The target is a nuclear transport factor 2 family protein from Bacteroidota.

Target sequence, numbered from its first residue: MRKLFIAFIAMAMLSACGNKTTPVAEEKPYDLEEVKTFIDSANKVYGDRFKTNDTAYYAATYCKDAVIMPEQMPQVSGRDGIRNFNYDEGKNKDFKVVISATSVYGGPDAVIEEGYYTFPGDDGVIVDKGKFIAIWKQEDGKWKLYREIWNTDNAPSK

Starting nanobody, the first template, numbered sequentially along the chain: QVQLVESGGGLVQPGGSLRLSCAASGSSISRLYVGWYRQAPGEQRESVASMNRAGDTGYADSVKGRFTISRDNAKNTVALQMNSLKPEDTAVYYCHALGVNHKPMRSYWGQGTQVTVSS

Predicted structure:
């Protein structure tokens, strides 16, 4: 299991002395740096998505209504569709990817991740590199992938 | 689905040259990461040369300066020019391609062509 992010509900200040009003409940503060740390950890094990057909793993990783948008093909919609797509395409045992988030921003309703990816080759040649945007949302109190779109930096060869 | 067919193998003396060719069908090689692997009897398959979509190339240390990978997008072919051949270059050579337009990538392999370097 990946590291769980437990968001701490922020405290809210109580009323002045002698007041009988209901105390304002402490709200757990939204902490973008904790979300960034979670996203960084998730990116380090990104390749695990391609090694399993486990429905419980995908329930923990993707929102129920997640959508991915691969280059030059129709989008893949829904958690089950993404699981089938990733597993059927992921039987390459040497799959690796290096993910580098360059910007992470947003609030408790949605976090946007922008970054770059690189697929290193066996001989030091980069197989492919490109850029992506991912949207993360909370589902059942856990950050999960909601949207992903990516495309290569490399034009087709001349 | 991508199919790859190698040709150009054979018997050659040490110091000689061969040019391997790999014809692709089912997809344009302009969208693929391409390469050559080889396997000698009793050994594991090893990478020999590679080329990404941008044209960057990589070579195994044992073949640098002697082998050159190239592609011809109009003919949909990948080639390996092998010069200054040595007995240790004796192997079955395989054309390889990766589709890189989605994650994960899919590997495609040819049937292989024998190269024998012997006196």
């Amino acid at each position: 299991m990946r590291k769980l992010f437990i968001a701490f509900i922020a405290m809210a200040m109580l009323s002045a002395c002698g007041n009988k009003t209901t105390p304002v409940a402490e709200e757990k503060p939204y902490d973008l740096e904790e979300v960034k740390t979670f996203i960084d950890s998730a990116n380090k094990v990104y390749g695990d998505r391609f090694k399993t057909n486990d429905t419980a793993y995908y329930a923990a990783t993707y929102c129920k209504d997640a959508v991915i948008m691969p280059e030059q093909m129709p989008q893949v919609s829904g958690r089950d569709g993404i699981r089938n797509f990733n597993y059927d395409e992921g039987k390459n045992k040497d799959f690796k990817v290096v993910i580098s988030a360059t910007s992470v921003y947003g609030g408790p309703d949605a976090v946007i991740e922008e970054g770059y990816y690189t697929f290193p080759g066996d001989d030091g040649v980069i197989v492919d590199k490109g850029k992506f945007i991912a949207i993360w949302k909370q589902e059942d109190g856990k950050w999960k992938l909601y949207r992903e779109i990516w495309n290569t930096d490399n034009a087709p060869s001349k | 689905q991508v199919q790859l067919v190698e040709s150009g193998g054979g018997l050659v003396q040490p110091g000689g040259s061969l040019r391997l060719s790999c014809a692709a069908s089912g997809s344009s090689i302009s969208r693929l990461y391409v390469g050559w692997y080889r396997q000698a009897p009793g050994e594991q398959r090893e990478s020999v040369a590679s080329m990404n979509r941008a044209g960057d190339t990589g070579y195994a240390d044992s073949v640098k300066g002697r082998f050159t990978i190239s592609r011809d997008n109009a003919k949909n072919t990948v080639a390996l020019q092998m010069n200054s051949l040595k007995p240790e270059d004796t192997a079955v050579y395989y054309c390889h391609a990766l589709g890189v337009n989605h994650k994960p990538m899919r590997s495609y392999w040819g049937q292989g062509t024998q190269v024998t370097v012997s006196s």

Everything reported here, structures and effects on binding alike, was computed by prediction and scored at the modelled interface; nothing was measured.

### Mutant 1: Y33F/N52Y/Y59W

In the template, Y33 (CDR1) lay against the target's V127. N52 (CDR2) sat against V125 and hydrogen-bonded to the backbone of I126, while Y59 (CDR2) only grazed D123. What Y33F/N52Y/Y59W did, basically, was reduce predicted binding, by a wide margin, so the template stayed. The model could not place the mutant reliably, leaving no new contacts to read. Bulky tyrosine may have cost N52's hydrogen bond, though the three substitutions cannot be separated.

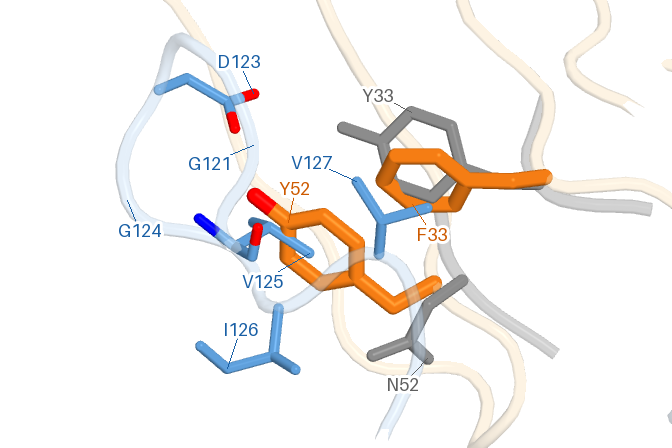
Y33F and N52Y laid onto the earlier pose, near target residues D123, V125, I126 and V127 (old side chains gray, new ones orange, target blue). Each close-up shows one of several predicted models, with close polar atoms joined by dashes; the text goes by what most predictions agree on, which may be fewer bonds.

### Mutant 2: S30N/Y33L/M105K

S30 (CDR1) rested on the target's P156 and S157 and shared a backbone-to-backbone hydrogen bond with S157. Y33 touched V127, and M105 (CDR3) covered F119 and V127. Here was the call for S30N/Y33L/M105K: predicted binding was down, and the template was retained. No dependable placement emerged. M105K put a charged side chain where a nonpolar one had met nonpolar neighbors, a likely penalty.

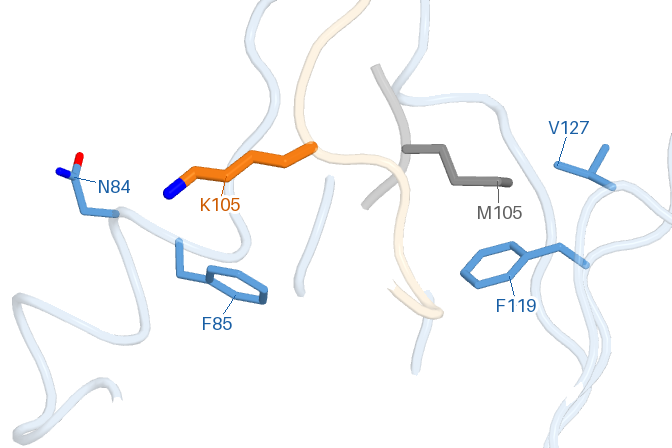
M105K, with target residues N84, F85, F119 and V127.

### Mutant 3: N52Y/K103H/R106M

N52 held its contacts with V125 and I126. K103 (CDR3) packed among the target's Y46, Y117, F119 and W150, and R106 (CDR3) made slight contact with D88 and E89. When N52Y/K103H/R106M was introduced into the template, predicted binding to the target was greatly weakened, so the template was unchanged. The mutant's pose was too uncertain to interpret. Loss of N52's hydrogen bond is again a plausible contributor, but not an isolated one.

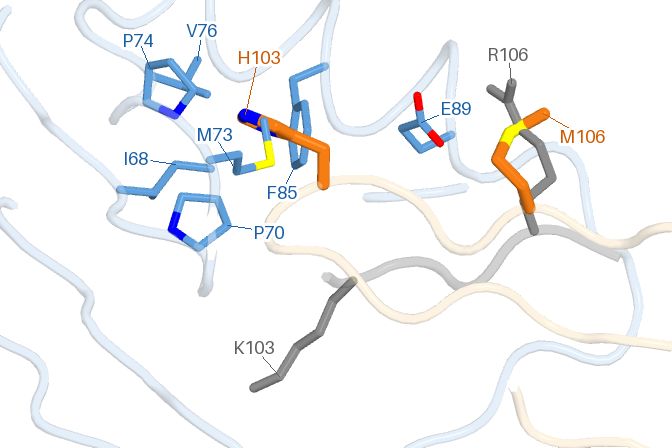
K103H and R106M laid onto the earlier pose, near target residues M73, F85 and E89.

### Mutant 4: N52Q/R53F/G58L

Beside N52, R53 (CDR2) packed on the target's N154 and hydrogen-bonded to its backbone. G58 (CDR2) brushed D123 and V125. The binder was altered by N52Q/R53F/G58L, and its predicted grip on the target was thereby much loosened; the template stood. No trustworthy contacts could be listed. Phenylalanine's side chain cannot form hydrogen bonds, so R53F probably gave up the link to N154.

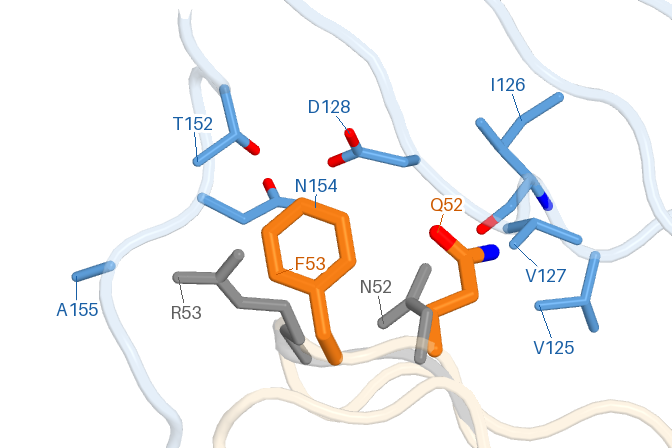
N52Q and R53F laid onto the earlier pose, near target residues V125, I126, T152 and N154.

### Mutant 5: R31Y/N52Y/S107F

R31 (CDR1) hydrogen-bonded to the target's Q72, N52 to the backbone of I126, and S107 (CDR3) to N92. A look at R31Y/N52Y/S107F gave this predicted call: it strongly reduces binding. The template was kept, and the mutant's arrangement could not be resolved. S107F replaced a hydrogen-bonding side chain with one that cannot do that job, which may have hurt alongside N52Y.

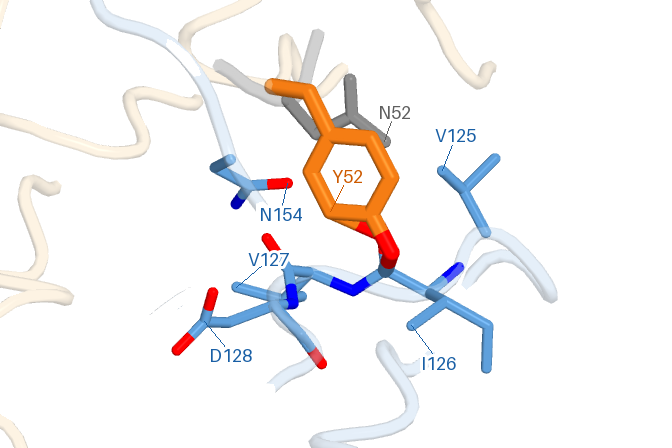
N52Y, with target residues V125, I126, V127 and N154.

### Mutant 6: Y33T/S50G/V100P

Y33 packed on the target's V127, S50 (CDR2) hydrogen-bonded to D123, and V100 (CDR3) lay against D128. What Y33T/S50G/V100P did, basically, was reduce predicted binding, and the template remained in place. The new contacts were not reliably modelled. Glycine has no side chain with which to replace S50's hydrogen bond, one likely part of the loss.

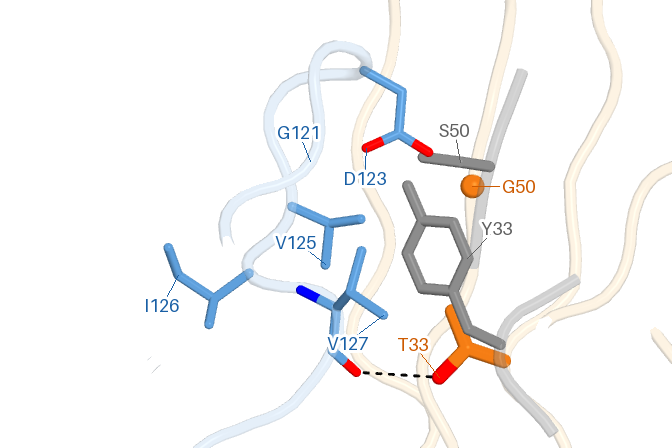
Y33T and S50G, with target residues D123, V125, I126 and V127.

### Mutant 7: K103R/M105L/S107E

K103 packed on the target's Y46, Y117, F119 and W150; M105 on F119 and V127; S107 hydrogen-bonded to N92. Here was the call for K103R/M105L/S107E: predicted binding was up, and this mutant became the new template. R103 now met Y46, F50, F119 and W150, and L105 met F95 and F119. E107 merely skimmed K91 and K93, where its negative charge may be welcome. Elsewhere, R53 gained a salt bridge with E71, while S30 lost its main contacts. Credit belongs to the set.

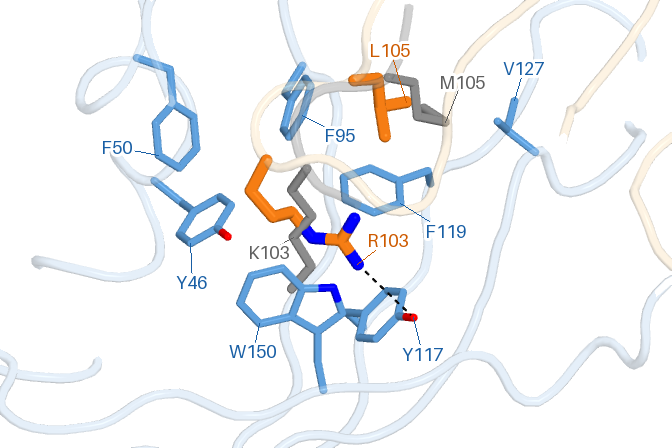
K103R and M105L, with target residues Y46, F50, F95, F119, V127 and W150.

### Mutant 8: V100L/R103Y/E107D

V100 packed on the target's D128, R103 on Y46, F50, F119 and W150, and E107 lay near K91 and K93. When V100L/R103Y/E107D was introduced into the template, predicted binding to the target was weakened, so it was not carried forward. L100 kept D128, but Y103 retained only Y46 and W150, and D107 only a faint touch on K91. R53's salt bridge with E71 also disappeared. Losing arginine's positive charge and reach at 103 may have mattered.

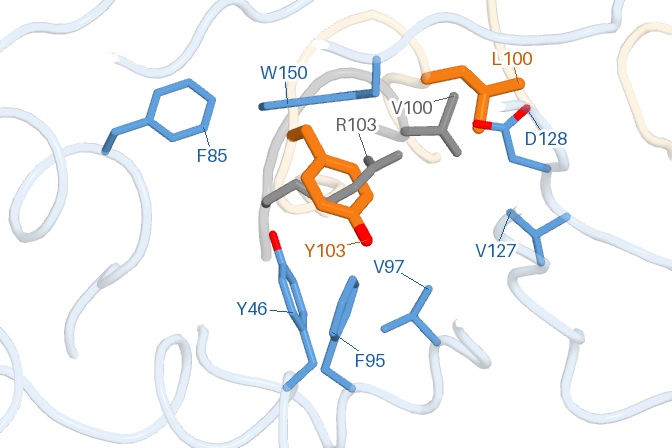
V100L and R103Y, with target residues Y46, F85, D128 and W150.

### Mutant 9: G99D/H102L/P104S

G99 (CDR3) had no steady target contact. H102 (CDR3) packed on the target's M73 and F85, and P104 (CDR3) on F50, N86, N92 and F95. The binder was altered by G99D/H102L/P104S, and its predicted grip on the target was thereby tightened; the mutant became the template. L102 reached I99, Y117, F132, E148 and W150, S104 kept F50 and N86, and D99 still touched nothing steadily. Nonpolar leucine plausibly suits that largely nonpolar, aromatic group, though its effect was not isolated.

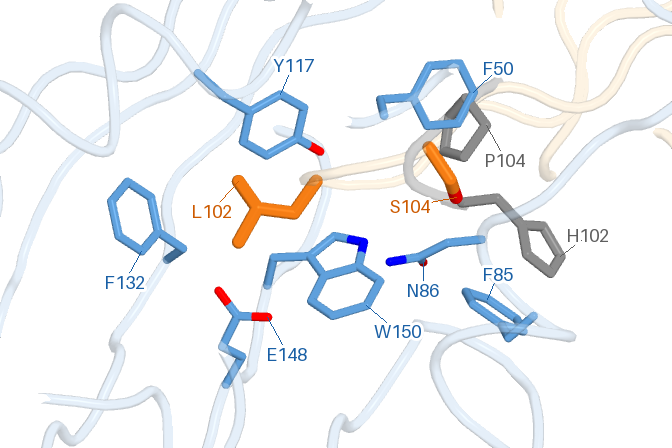
H102L and P104S, the old binder laid onto the new pose, with target residues F50, N86, Y117, F132, E148 and W150.

### Mutant 10: Y33Q/R103N/R106S

Y33 still packed on V127. R103 now formed a salt bridge with the target's E148, packed on Y46, I99 and L145, and hydrogen-bonded to Y46 through its own backbone. R106's side chain hydrogen-bonded to the backbones of N84, F85 and Y87. A look at Y33Q/R103N/R106S gave this predicted call: it sharply reduces binding. The template was retained, with no reliable mutant pose. Neutral asparagine cannot form the salt bridge with E148, a likely contributor.

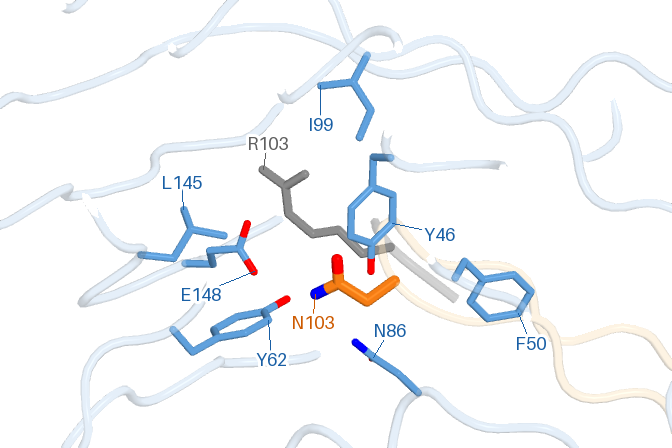
R103N laid onto the earlier pose, near target residues Y46, F50, I99, L145 and E148.

### Mutant 11: S30D/R103E/S104D

S30 now made only slight contact with Q72 and P156. R103 held its salt bridge with the target's E148, and S104 packed on F50 and N86. What S30D/R103E/S104D did, basically, was reduce predicted binding, again by a wide margin; the template stayed. The mutant could not be placed with confidence. R103E set a negative charge where a positive one had faced E148, so repulsion is a reasonable suspicion.

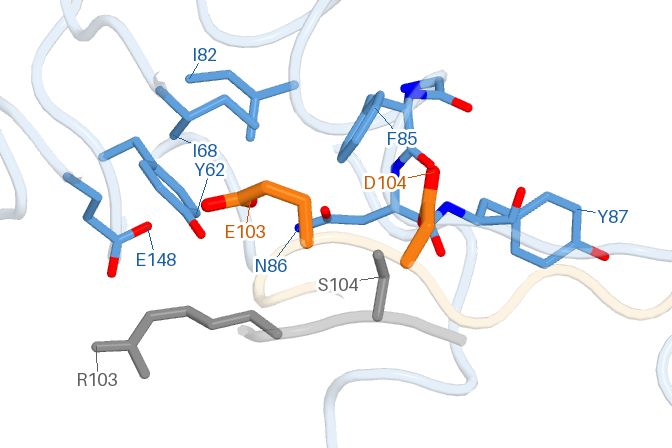
R103E and S104D laid onto the earlier pose, near target residues F85, N86, Y87 and E148.

### Mutant 12: Y33L/G58N/L102K

Y33 packed on V127, G58 grazed D123 and V125, and L102 sat among the target's I99, Y117, F132, E148 and W150. Here was the call for Y33L/G58N/L102K: predicted binding was down, and the template was kept. Yet L33 still met V127, N58 gained a hydrogen bond to the backbone of D123, and K102 kept its neighbors while adding a salt bridge with E148. The contacts do not explain the loss; a charge among largely nonpolar neighbors may carry a cost they do not show.

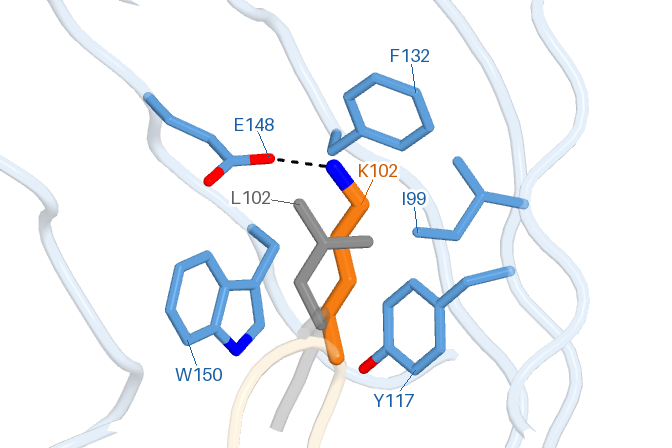
L102K, with target residues I99, Y117, F132, E148 and W150.

### Mutant 13: R31F/A54G/L105M

R31 hydrogen-bonded to the backbone of the target's E71, A54 (CDR2) packed on N154, and L105 on F95. When R31F/A54G/L105M was introduced into the template, predicted binding to the target was left essentially unchanged, and the template was not replaced. F31 barely reached Q72 and G54 had only faint contact with N154 and A155, but M105 packed on N92 and F95. Methionine, like leucine, is nonpolar and flexible, which may explain why 105 accepted it.

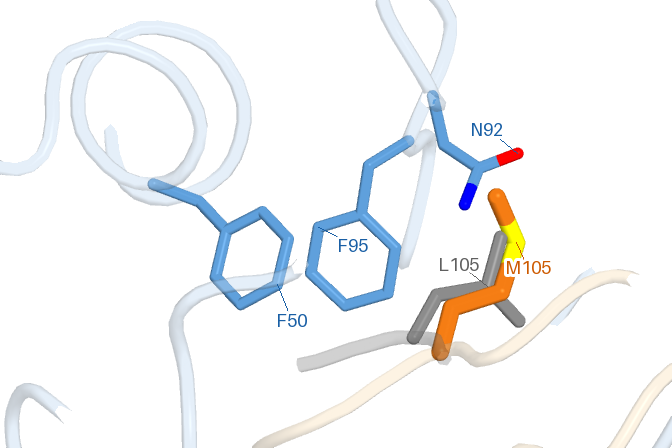
L105M, with target residues F50, N92 and F95.

### Mutant 14: L102F/R103H/L105F

L102 occupied its place among I99, Y117, F132, E148 and W150, R103 its salt bridge with E148, and L105 its contact with F95. The binder was altered by L102F/R103H/L105F, and its predicted grip on the target was kept about as it was; the template carried on. F102 held all of L102's neighbors and added V97. H103 hydrogen-bonded to Y46 and E148, and F105 packed on F95 and F119. Preserved nonpolar bulk at 102 may have helped offset the lost salt bridge.

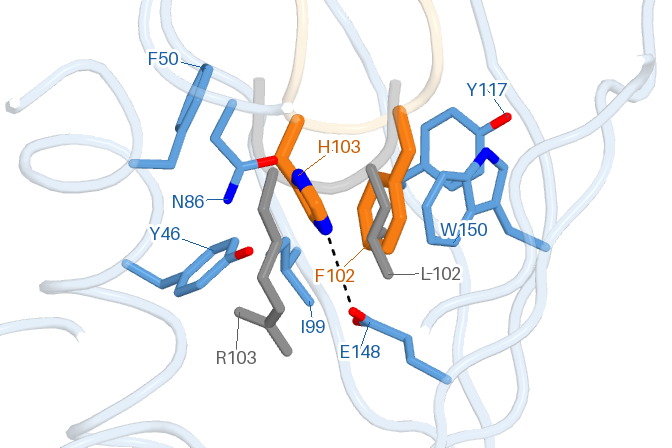
L102F and R103H, with target residues Y46, F50, I99, Y117, E148 and W150.

### Mutant 15: D56L/R103S/L105N

D56 (CDR2) scarcely met the target's V125, R103 bridged to E148, and L105 packed on F95. A look at D56L/R103S/L105N gave this predicted call: it strongly reduces binding. The template stood, and no firm contacts were modelled for the mutant. Serine is short and uncharged, so it could not replace arginine's salt bridge; L105N also removed a nonpolar side chain.

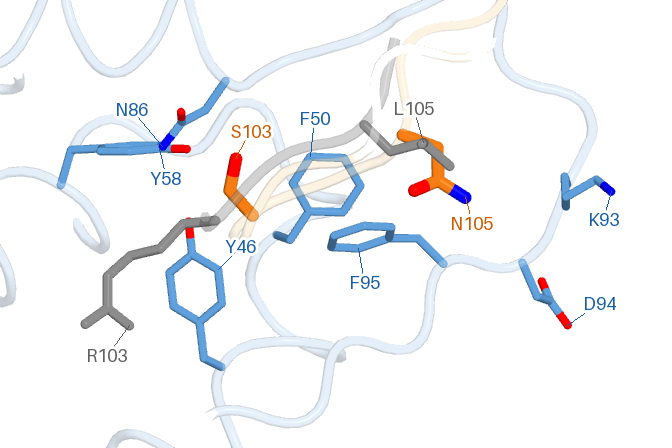
R103S and L105N laid onto the earlier pose, near target residues Y46, F50, N86 and F95.

### Mutant 16: V100P/L102A/L105N

V100 now packed on the target's F119 and D128, L102 on its five neighbors, and L105 on F95. What V100P/L102A/L105N did, basically, was reduce predicted binding, and heavily; the template was unchanged. The binder shifted in its pose. P100 kept F119 and D128 and gained V127, and N105 hydrogen-bonded to D88 through its backbone, but A102 had no steady contact. Alanine is probably too small to fill leucine's place.

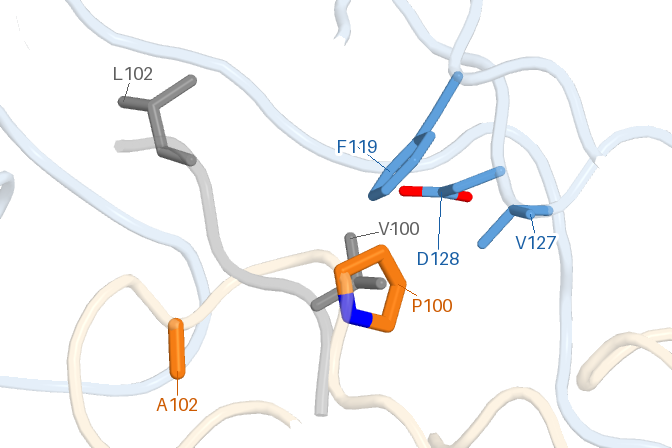
V100P and L102A, the old binder laid onto the new pose, with target residues F119, V127 and D128.

### Mutant 17: L102V/R103H/E107S

L102 and R103 held their places as before, while E107 packed on the target's N92 and hydrogen-bonded to D88 through its backbone. Here was the call for L102V/R103H/E107S: predicted binding was far down, so the template was kept. V102 touched only Y117. H103 hydrogen-bonded to Y46 and E148, and S107 to N92. Valine's shorter side chain may explain the contacts missing at 102.

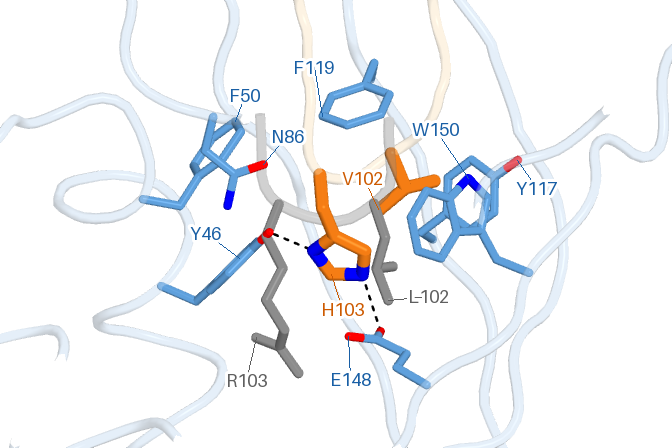
L102V and R103H, with target residues Y46, N86, Y117, E148 and W150.

### The best design

The best design overall was mutant 9, which carried K103R/M105L/S107E and G99D/H102L/P104S. It was predicted to bind far better than the starting nanobody, with moderate confidence in its interface.

Final sequence: QVQLVESGGGLVQPGGSLRLSCAASGSSISRLYVGWYRQAPGEQRESVASMNRAGDTGYADSVKGRFTISRDNAKNTVALQMNSLKPEDTAVYYCHALDVNLRSLREYWGQGTQVTVSS

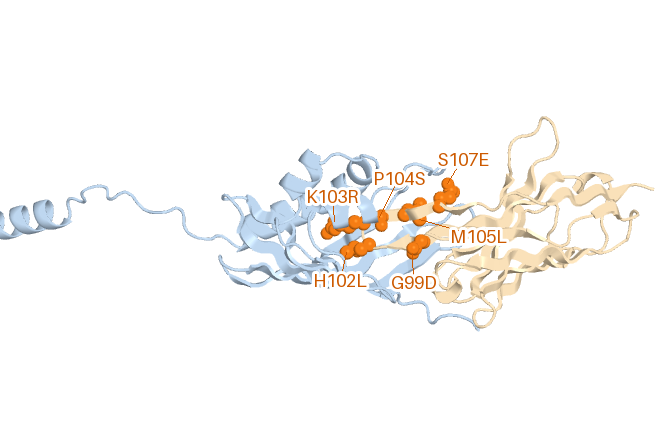
The whole final complex, target pale blue and binder pale orange, with the side chains that differ from the start shown as orange spheres.

### What this target wants from a binder

The predictions favor a CDR3 centered on 102 and 103. Position 102 wants a sizeable nonpolar side chain among I99, Y117, F132 and W150: leucine served, phenylalanine was tolerated, and mutants with alanine, valine or lysine there fared worse. Position 103 favors arginine, which can pair with E148. Tyrosine, asparagine, glutamate and serine all appeared in losing sets, while histidine held level once and lost once.

Position 105 favors a nonpolar side chain near F95; leucine, methionine and phenylalanine were acceptable, lysine and asparagine were not. At 104, small serine is preferable to aspartate, and at 107 glutamate is the safest choice.

In CDR2, the predictions favor keeping N52, whose side chain bonds to the backbone of I126: every mutant that changed it lost heavily. They also favor keeping R53, which pairs with E71, and, in CDR1, Y33 against V127. Because substitutions came in threes, these remain leanings rather than isolated effects. The patterns to avoid are negative charge facing E148, polar or shortened side chains in the nonpolar contacts, and bulk at N52.